# Tuning a helical minibinder against Hcp

The starting design was an 83-residue, three-helix minibinder docked against Hcp, the tube protein of the type VI secretion system. All structures and binding outcomes here came from computation, not from experiment.

Target sequence: MANDMFLKIDGIEGESLDSTHTNEIELLTLDWGMSQGASMHAGTGGGAGKVSVDDLVFTHSVDKASPILMQVCMSGKHIPKAVLTVRKAGEKPLEFYKVTMTDVMVTNVQPSGSNSGGGLIETVGLAFSKVKIEYQPQGADGSAKGGAIVTEYDIKANKKV

Starting binder: DDKFEVQLAEQLLFFALLEMMQKNKFKDPKDFKKAYKKYMKKFEKGLKEGFSKKELKQIKKQFKWYYKQFLQAVKAKQKKEKQ

Predicted starting complex, target first:
């Protein structure tokens, strides 16, 4: 069963028809490759090395958000908040992973097309100063079990010494 | 997809370690090791319900790699501060 992924960006509407994520940007792929981009050269302070946190990269079908994303990218405008929601689709949908990003910039917008069908697909990169991740553990039946595991990290605080 | 969910869990673990490092300012590697064990135990308890034994082994392997990197950073800082 596939996962549904929605991105709500302050002031930027997509075309999602989902009843609980209406007008959010519906994502096709999410690429946040932390395993190789997370090095001990990261600037975490307090005895750790510098942390390099990679941009969050996603793809979506070009929609009404696309021209605004391009405009924000070109201007370098900071967006207060963006929220990524990952929901397990199926008979008992569960929103099990939420990423809240603060002080967001759109760092890259690359539309591309294909002769193999469908409309244009656009690749977008986001950078941010602060991130909060909420993970909801799942029971054997796919329902929520226990409280969410929450972590929060201020990337900008470690870039200034 | 189960592979995607494993990657999300690995990402949560990475940021949990970053938060731990940011909040604690470890000077002694022993304090880092103690805190790491506590975080790992807590995280494993939450993940056991949603992941197979094979998947948990993969997640633990990735987390062990992070542990080594952060531990070396704490040791290096301790050595520098003793000078």
């Amino acid at each position: 069963m596939a996962n549904d992924m929605f991105l709500k960006i302050d002031g930027i509407e997509g075309e999602s028809l989902d009843s609980t994520h209406t007008n959010e940007i519906e994502l096709l792929t999410l690429d946040w490759g932390m395993s190789q981009g997370a090095s001990m050269h990261a600037g975490t302070g307090g005895g750790a090395g510098k942390v390099s946190v990679d941009d969050l990269v996603f793809t979506h079908s070009v929609d009404k958000a696309s021209p605004i994303l391009m405009q924000v990218c070109m201007s370098g405008k900071h967006i207060p908040k963006a929220v990524l929601t990952v929901r397990k689709a199926g008979e008992k949908p569960l929103e099990f992973y939420k990423v809240t990003m603060t002080d967001v910039m759109v760092t890259n917008v690359q539309p591309s097309g294909s002769n193999s069908g469908g409309g244009l697909i656009e690749t977008v990169g986001l950078a941010f100063s602060k991130v909060k991740i909420e993970y909801q553990p799942q029971g054997a039946d796919g329902s929520a079990k226990g409280g969410a595991i929450v972590t929060e990290y201020d990337i900008k605080a470690n870039k200034k010494v | 997809d189960d592979k995607f969910e494993v990657q999300l869990a690995e990402q949560l673990l990475f940021f949990a370690l970053l938060e731990m490092m940011q909040k604690n300012k470890f000077k002694d590697p022993k304090d880092f090791k103690k805190a790491y064990k506590k975080y790992m135990k807590k995280f494993e308890k939450g993940l056991k319900e949603g992941f197979s034994k094979k998947e948990l082994k993969q997640i633990k392997k990735q987390f062990k790699w992070y542990y080594k990197q952060f531990l070396q950073a704490v040791k290096a800082k301790q050595k520098k501060e003793k000078q």

Helix 1 lay along the target's strands, presenting the binder's Phe4, Leu8, Leu12, Phe15 and Leu18 to a largely hydrophobic surface. The binder's Glu5 and Glu49 formed salt bridges with target Lys88 and Lys145, respectively. Each mutant was made from, and compared with, the best binder so far, called the incumbent.

## Mutant 1

Leucine was put in place of Lys25, a loop residue with no steady target contact. The mutant's predicted binding paralleled the incumbent's, and the change was not kept. Leucine also found no partner, suggesting that this position lay outside the interface.

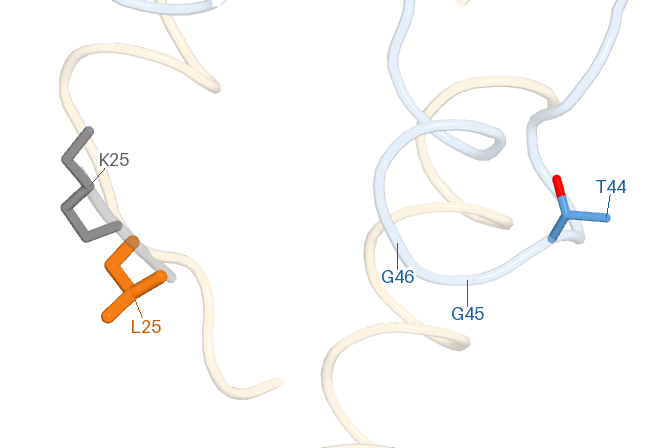
Leucine in place of Lys25 near target Thr44, Gly45 and Gly46, with the old side chain gray, the new one orange and target residues blue. Each close-up shows one of several predicted models, with close polar atoms joined by dashes; the text follows the consensus of the predictions, so the two can differ.

## Mutant 2

Valine went in place of Leu12, which packed against target Ile133, Tyr135 and Ile149, and tyrosine in place of Leu18, which touched target Val51 and Tyr153. Predicted affinity fell sharply. The binder could no longer be placed reliably. Either a shorter valine or a bulkier tyrosine might have spoiled the fit.

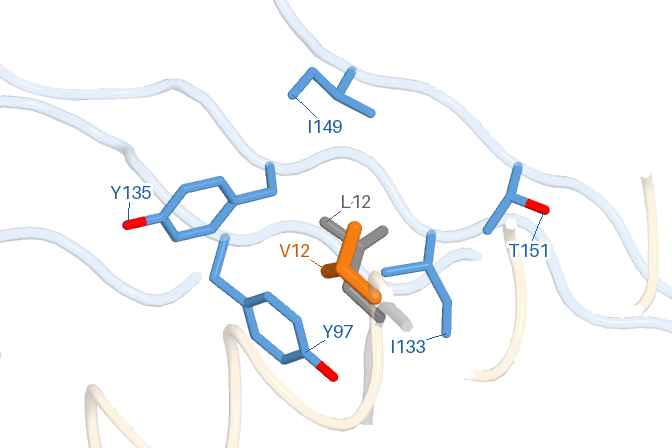
Valine in place of Leu12, with target Ile133, Tyr135 and Ile149.

## Mutant 3

Arginine was tried in place of Leu8, which nestled against target Val86, Phe96 and Tyr97. The computed call was far worse. No convincing binding arrangement emerged, probably because burying a charge in this hydrophobic patch was costly.

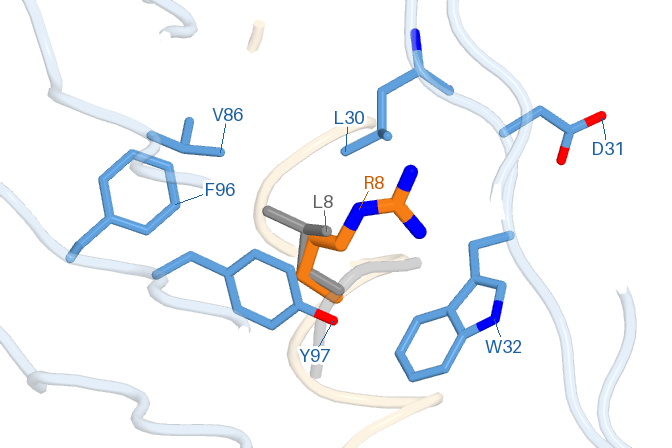
Arginine in place of Leu8, with target Val86, Phe96 and Tyr97.

## Mutant 4

Serine stood in place of Glu19, which packed against and hydrogen-bonded to target Thr151 and Glu152, and proline in place of Gln69, which had no regular partner. In the prediction, this mutant underperformed the incumbent. Serine kept only the bond to the target's Glu152 backbone, and proline made no contact. Lost reach, proline's tendency to disrupt helices, or both could have been responsible.

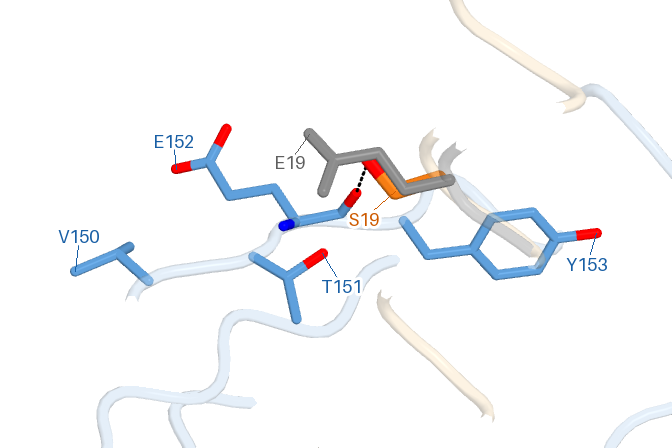
Serine in place of Glu19, with target Thr151 and Glu152.

## Mutant 5

Methionine was put in place of Ala73, a helix 3 residue that grazed target Gly47 and Ala48. Predicted affinity increased, and this mutant became the incumbent. The long, flexible side chain reached target Met40, Gly49 and Val51, plausibly filling space that alanine left empty. The binder's Gly50 also gained a backbone hydrogen bond to target Gln138.

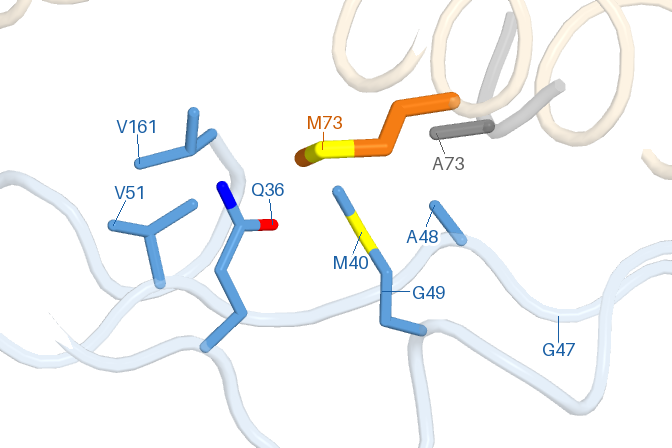
Methionine in place of Ala73, with target Met40, Gly49 and Val51.

## Mutant 6

Valine went in place of Phe14, then resting on target Met34 and Val51, and methionine in place of Phe51, which skimmed target Tyr135. The predicted verdict was worse. Valine retained only target Met34, methionine held nothing steadily, and the binder's Gln11 and Leu12 lost some packing. Removing either ring may have loosened the interface.

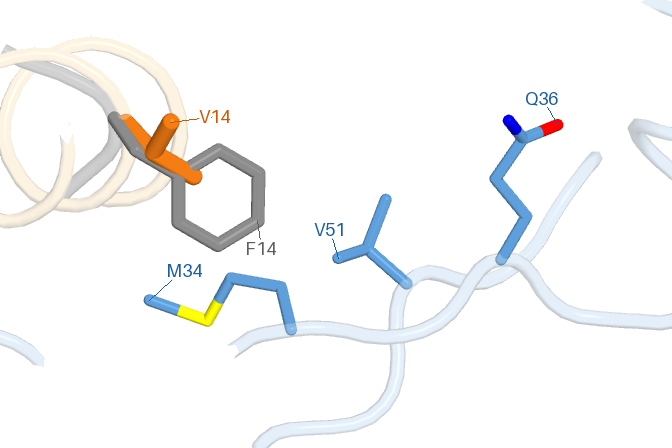
Valine in place of Phe14, with target Met34 and Val51.

## Mutant 7

Tyrosine was tried in place of Gln69, which now leaned on target Met40. Modelled binding fell short of the incumbent's. Tyrosine touched target Val51 instead, while the binder's Leu12 lost packing and its Gly50 lost the backbone bond. The larger ring may have shifted the whole binder.

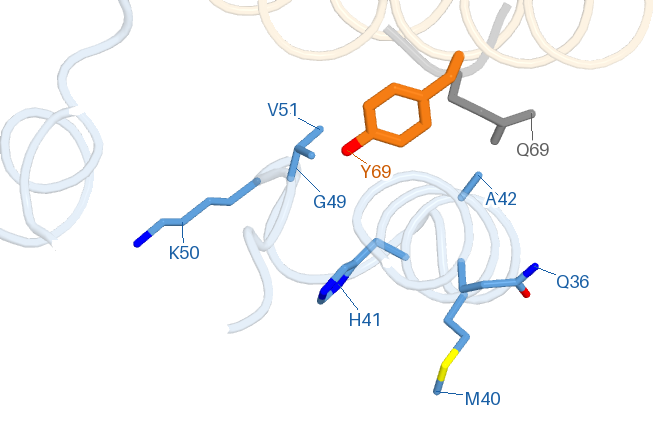
Tyrosine in place of Gln69, with target Met40 and Val51.

## Mutant 8

Isoleucine stood in place of Tyr39, a helix 2 residue that brushed target Ile149. Predicted affinity decreased. Isoleucine made no lasting contact, and the binder's Gly50 again lost its bond. The tyrosine may have mattered indirectly, by supporting the binder's helices.

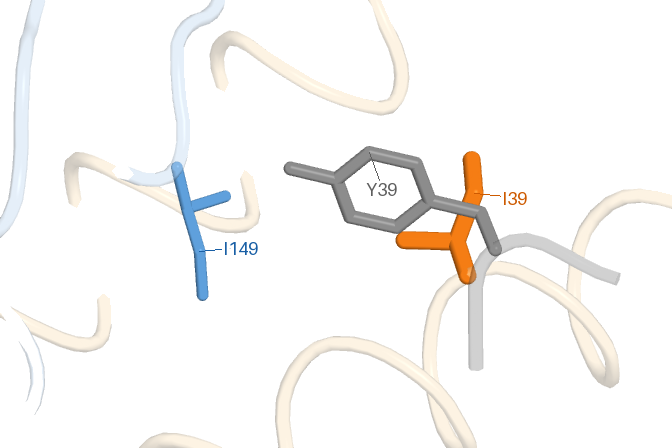
Isoleucine in place of Tyr39, with target Ile149.

## Mutant 9

Arginine went in place of Ala16, which lightly touched target Thr151, and isoleucine in place of Met73, which packed against target Met40, Gly49 and Val51. The computed call was worse. Arginine only grazed the surface, while isoleucine kept just target Gly49. Its shorter reach was a plausible cause, though arginine could have contributed.

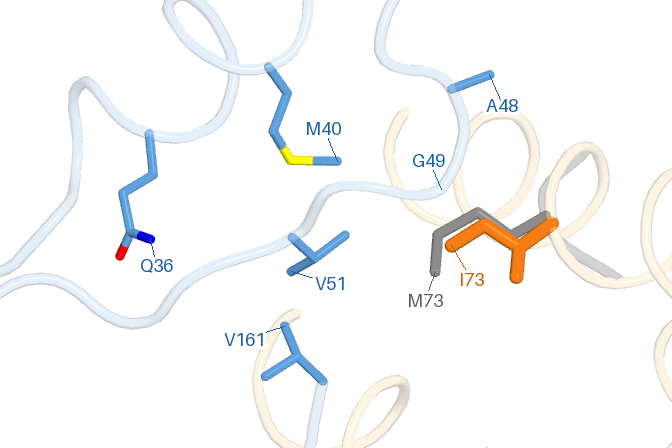
Isoleucine in place of Met73, with target Met40, Gly49 and Val51.

## Mutant 10

Arginine was put in place of Glu19, the hydrogen-bonding partner of target Thr151 and the Glu152 backbone. Predicted binding lagged far behind the incumbent's. Arginine still touched target Glu152 but made neither bond, and the binder's Phe15 lost its backbone bond to target Thr151. As with serine, the site seemed to miss a well-placed hydrogen-bond acceptor, and an opposite charge beside the target's glutamate did not compensate.

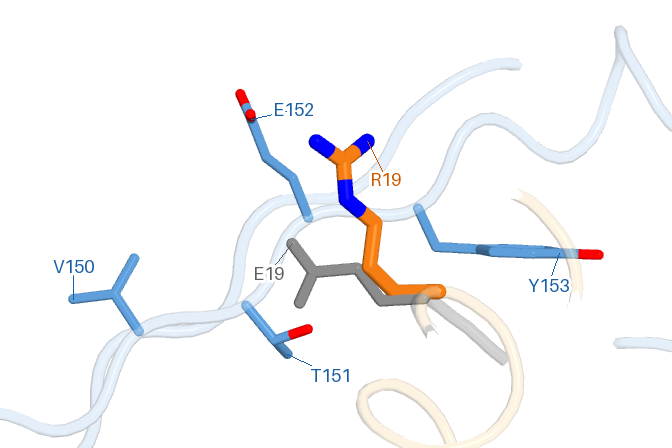
Arginine in place of Glu19, with target Thr151 and Glu152.

## Mutant 11

Isoleucine was tried in place of Leu18, which sat against target Val51 and Tyr153. Computed affinity dropped steeply. No dependable bound structure remained. Since these residues are isomers, the likely cause was shape: isoleucine branches nearer the backbone and suits helices less well.

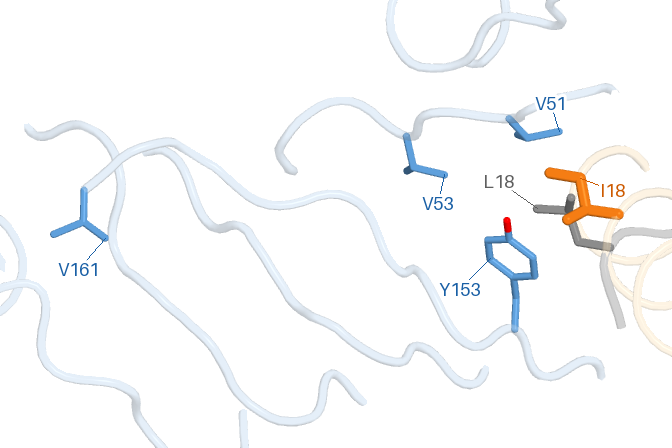
Isoleucine in place of Leu18, with target Val51 and Tyr153.

## Mutant 12

Glutamine went in place of Gly46, a helix 2 residue in faint contact with target Pro137. The predicted call was better, making this the new incumbent. Glutamine packed against target Ile149, as did the binder's Phe43, and the binder's Phe51 settled onto target Tyr135. Added packing and a steadier helix than glycine allowed were both plausible reasons.

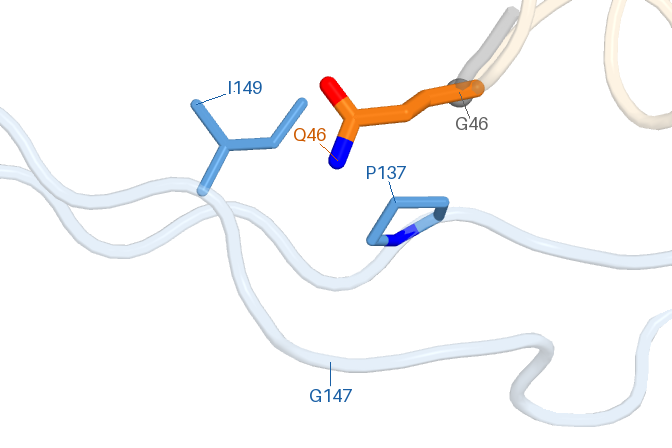
Glutamine in place of Gly46, with target Pro137 and Ile149.

## Mutant 13

Threonine stood in place of Gln46, which touched target Ile149, and lysine in place of Gly50, whose backbone bonded to target Gln138. The mutant was predicted to underperform the incumbent. Threonine touched target Pro137 instead, while lysine lost the backbone bond and approached target Lys88. Charge repulsion and altered packing could each have hurt.

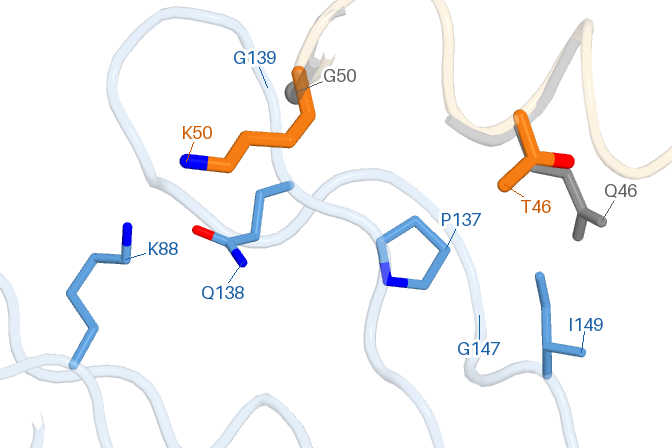
Threonine in place of Gln46 and lysine in place of Gly50, with target Lys88, Pro137, Gln138 and Ile149.

## Mutant 14

Valine went in place of Ala9, which had no steady partner, and aspartate in place of Tyr66, which grazed target Met34. Predicted affinity rose, and both substitutions were carried forward. Valine packed against target Tyr135, aspartate held no contact, and the binder's Glu5 gained hydrogen bonds to target Tyr135 and Gln138. These contacts may explain the gain, but neither substitution was tested alone.

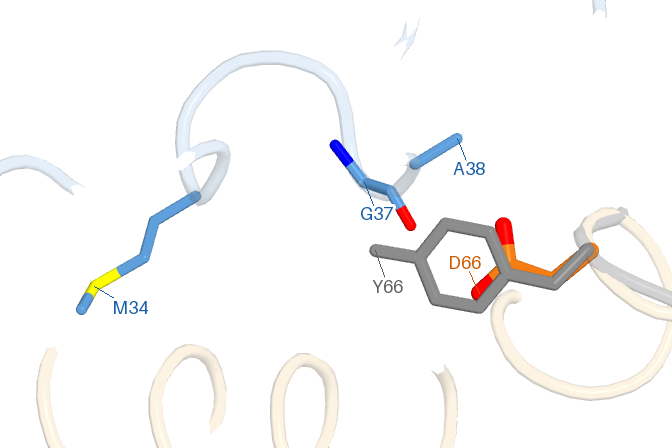
Aspartate in place of Tyr66, with target Met34, Gly37 and Ala38.

## Mutant 15

Tyrosine was put in place of Leu18, beside target Val51 and Tyr153, and histidine in place of Gln22, which touched target Tyr153 and hydrogen-bonded to target Asp154 and Asn158. The computed verdict was far worse. Tyrosine kept leucine's partners, and both new residues bonded to target Asn158. However, the bond to target Asp154 vanished, and the binder's Glu19 lost its packing and its backbone partner. Either substitution may have pried this end of the helix loose.

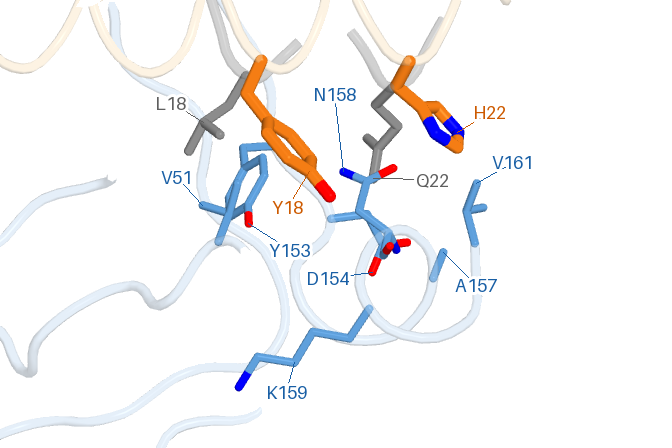
Tyrosine in place of Leu18 and histidine in place of Gln22, with target Val51, Tyr153, Asp154 and Asn158.

## Mutant 16

Isoleucine was tried in place of Phe15, which packed against target Trp32, Val53, Val131, Ile133 and Tyr153. Predicted binding roughly matched the incumbent's, and phenylalanine stayed. Isoleucine lost the two aromatic partners but kept the others and packed against target Thr151, suggesting that a ring was not essential.

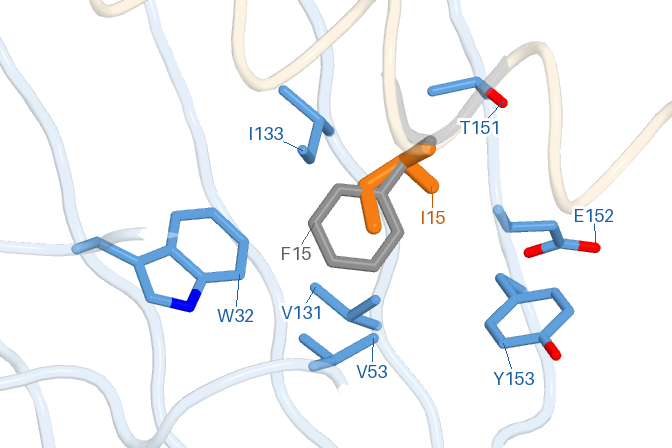
Isoleucine in place of Phe15, with target Trp32, Val53, Val131, Ile133 and Tyr153.

## The final design

Mutant 14 was the best overall, carrying Val9, Gln46, Asp66 and Met73. Its interface was modelled with confidence, and its predicted binding was far better than the starting design's.

Final binder: DDKFEVQLVEQLLFFALLEMMQKNKFKDPKDFKKAYKKYMKKFEKQLKEGFSKKELKQIKKQFKWDYKQFLQMVKAKQKKEKQ

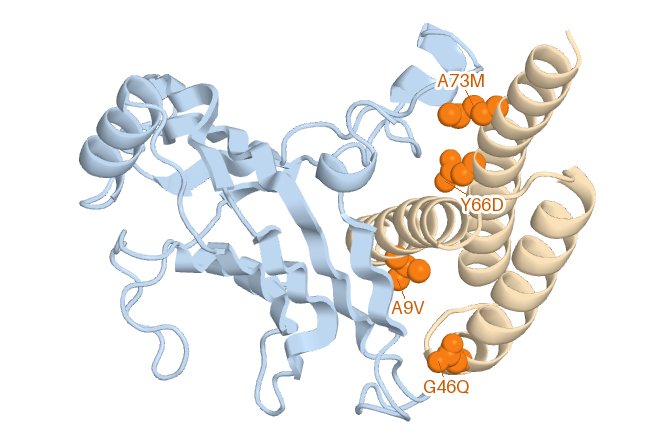
The final complex, with the target pale blue, the binder pale orange and the side chains that differ from the start as orange spheres.

## What Hcp wants from a binder

The predictions favored a hydrophobic stripe along helix 1. The binder's Leu8 covered target Val86, Phe96 and Tyr97, its Leu12 lay on target Ile133 and Tyr135, and its Leu18 fitted against target Val51 and Tyr153. Position 15 accepted phenylalanine or isoleucine. Polar anchors flanked the stripe, with binder Glu5 at one end and binder Glu19 and Gln22 bonding along the target strand from Thr151 to Asp154 at the other.

Around that core, the predictions favored methionine at binder position 73, reaching target Val51, and glutamine at 46, reaching target Ile149. Val9 and Asp66 helped as a pair. The substitutions to avoid in the binder were arginine at 8 or 19, isoleucine at 18 or 39, and tyrosine at 69. Tyrosine at 18, proline at 69 and lysine at 50 were also suspect, though each was tried only alongside another change.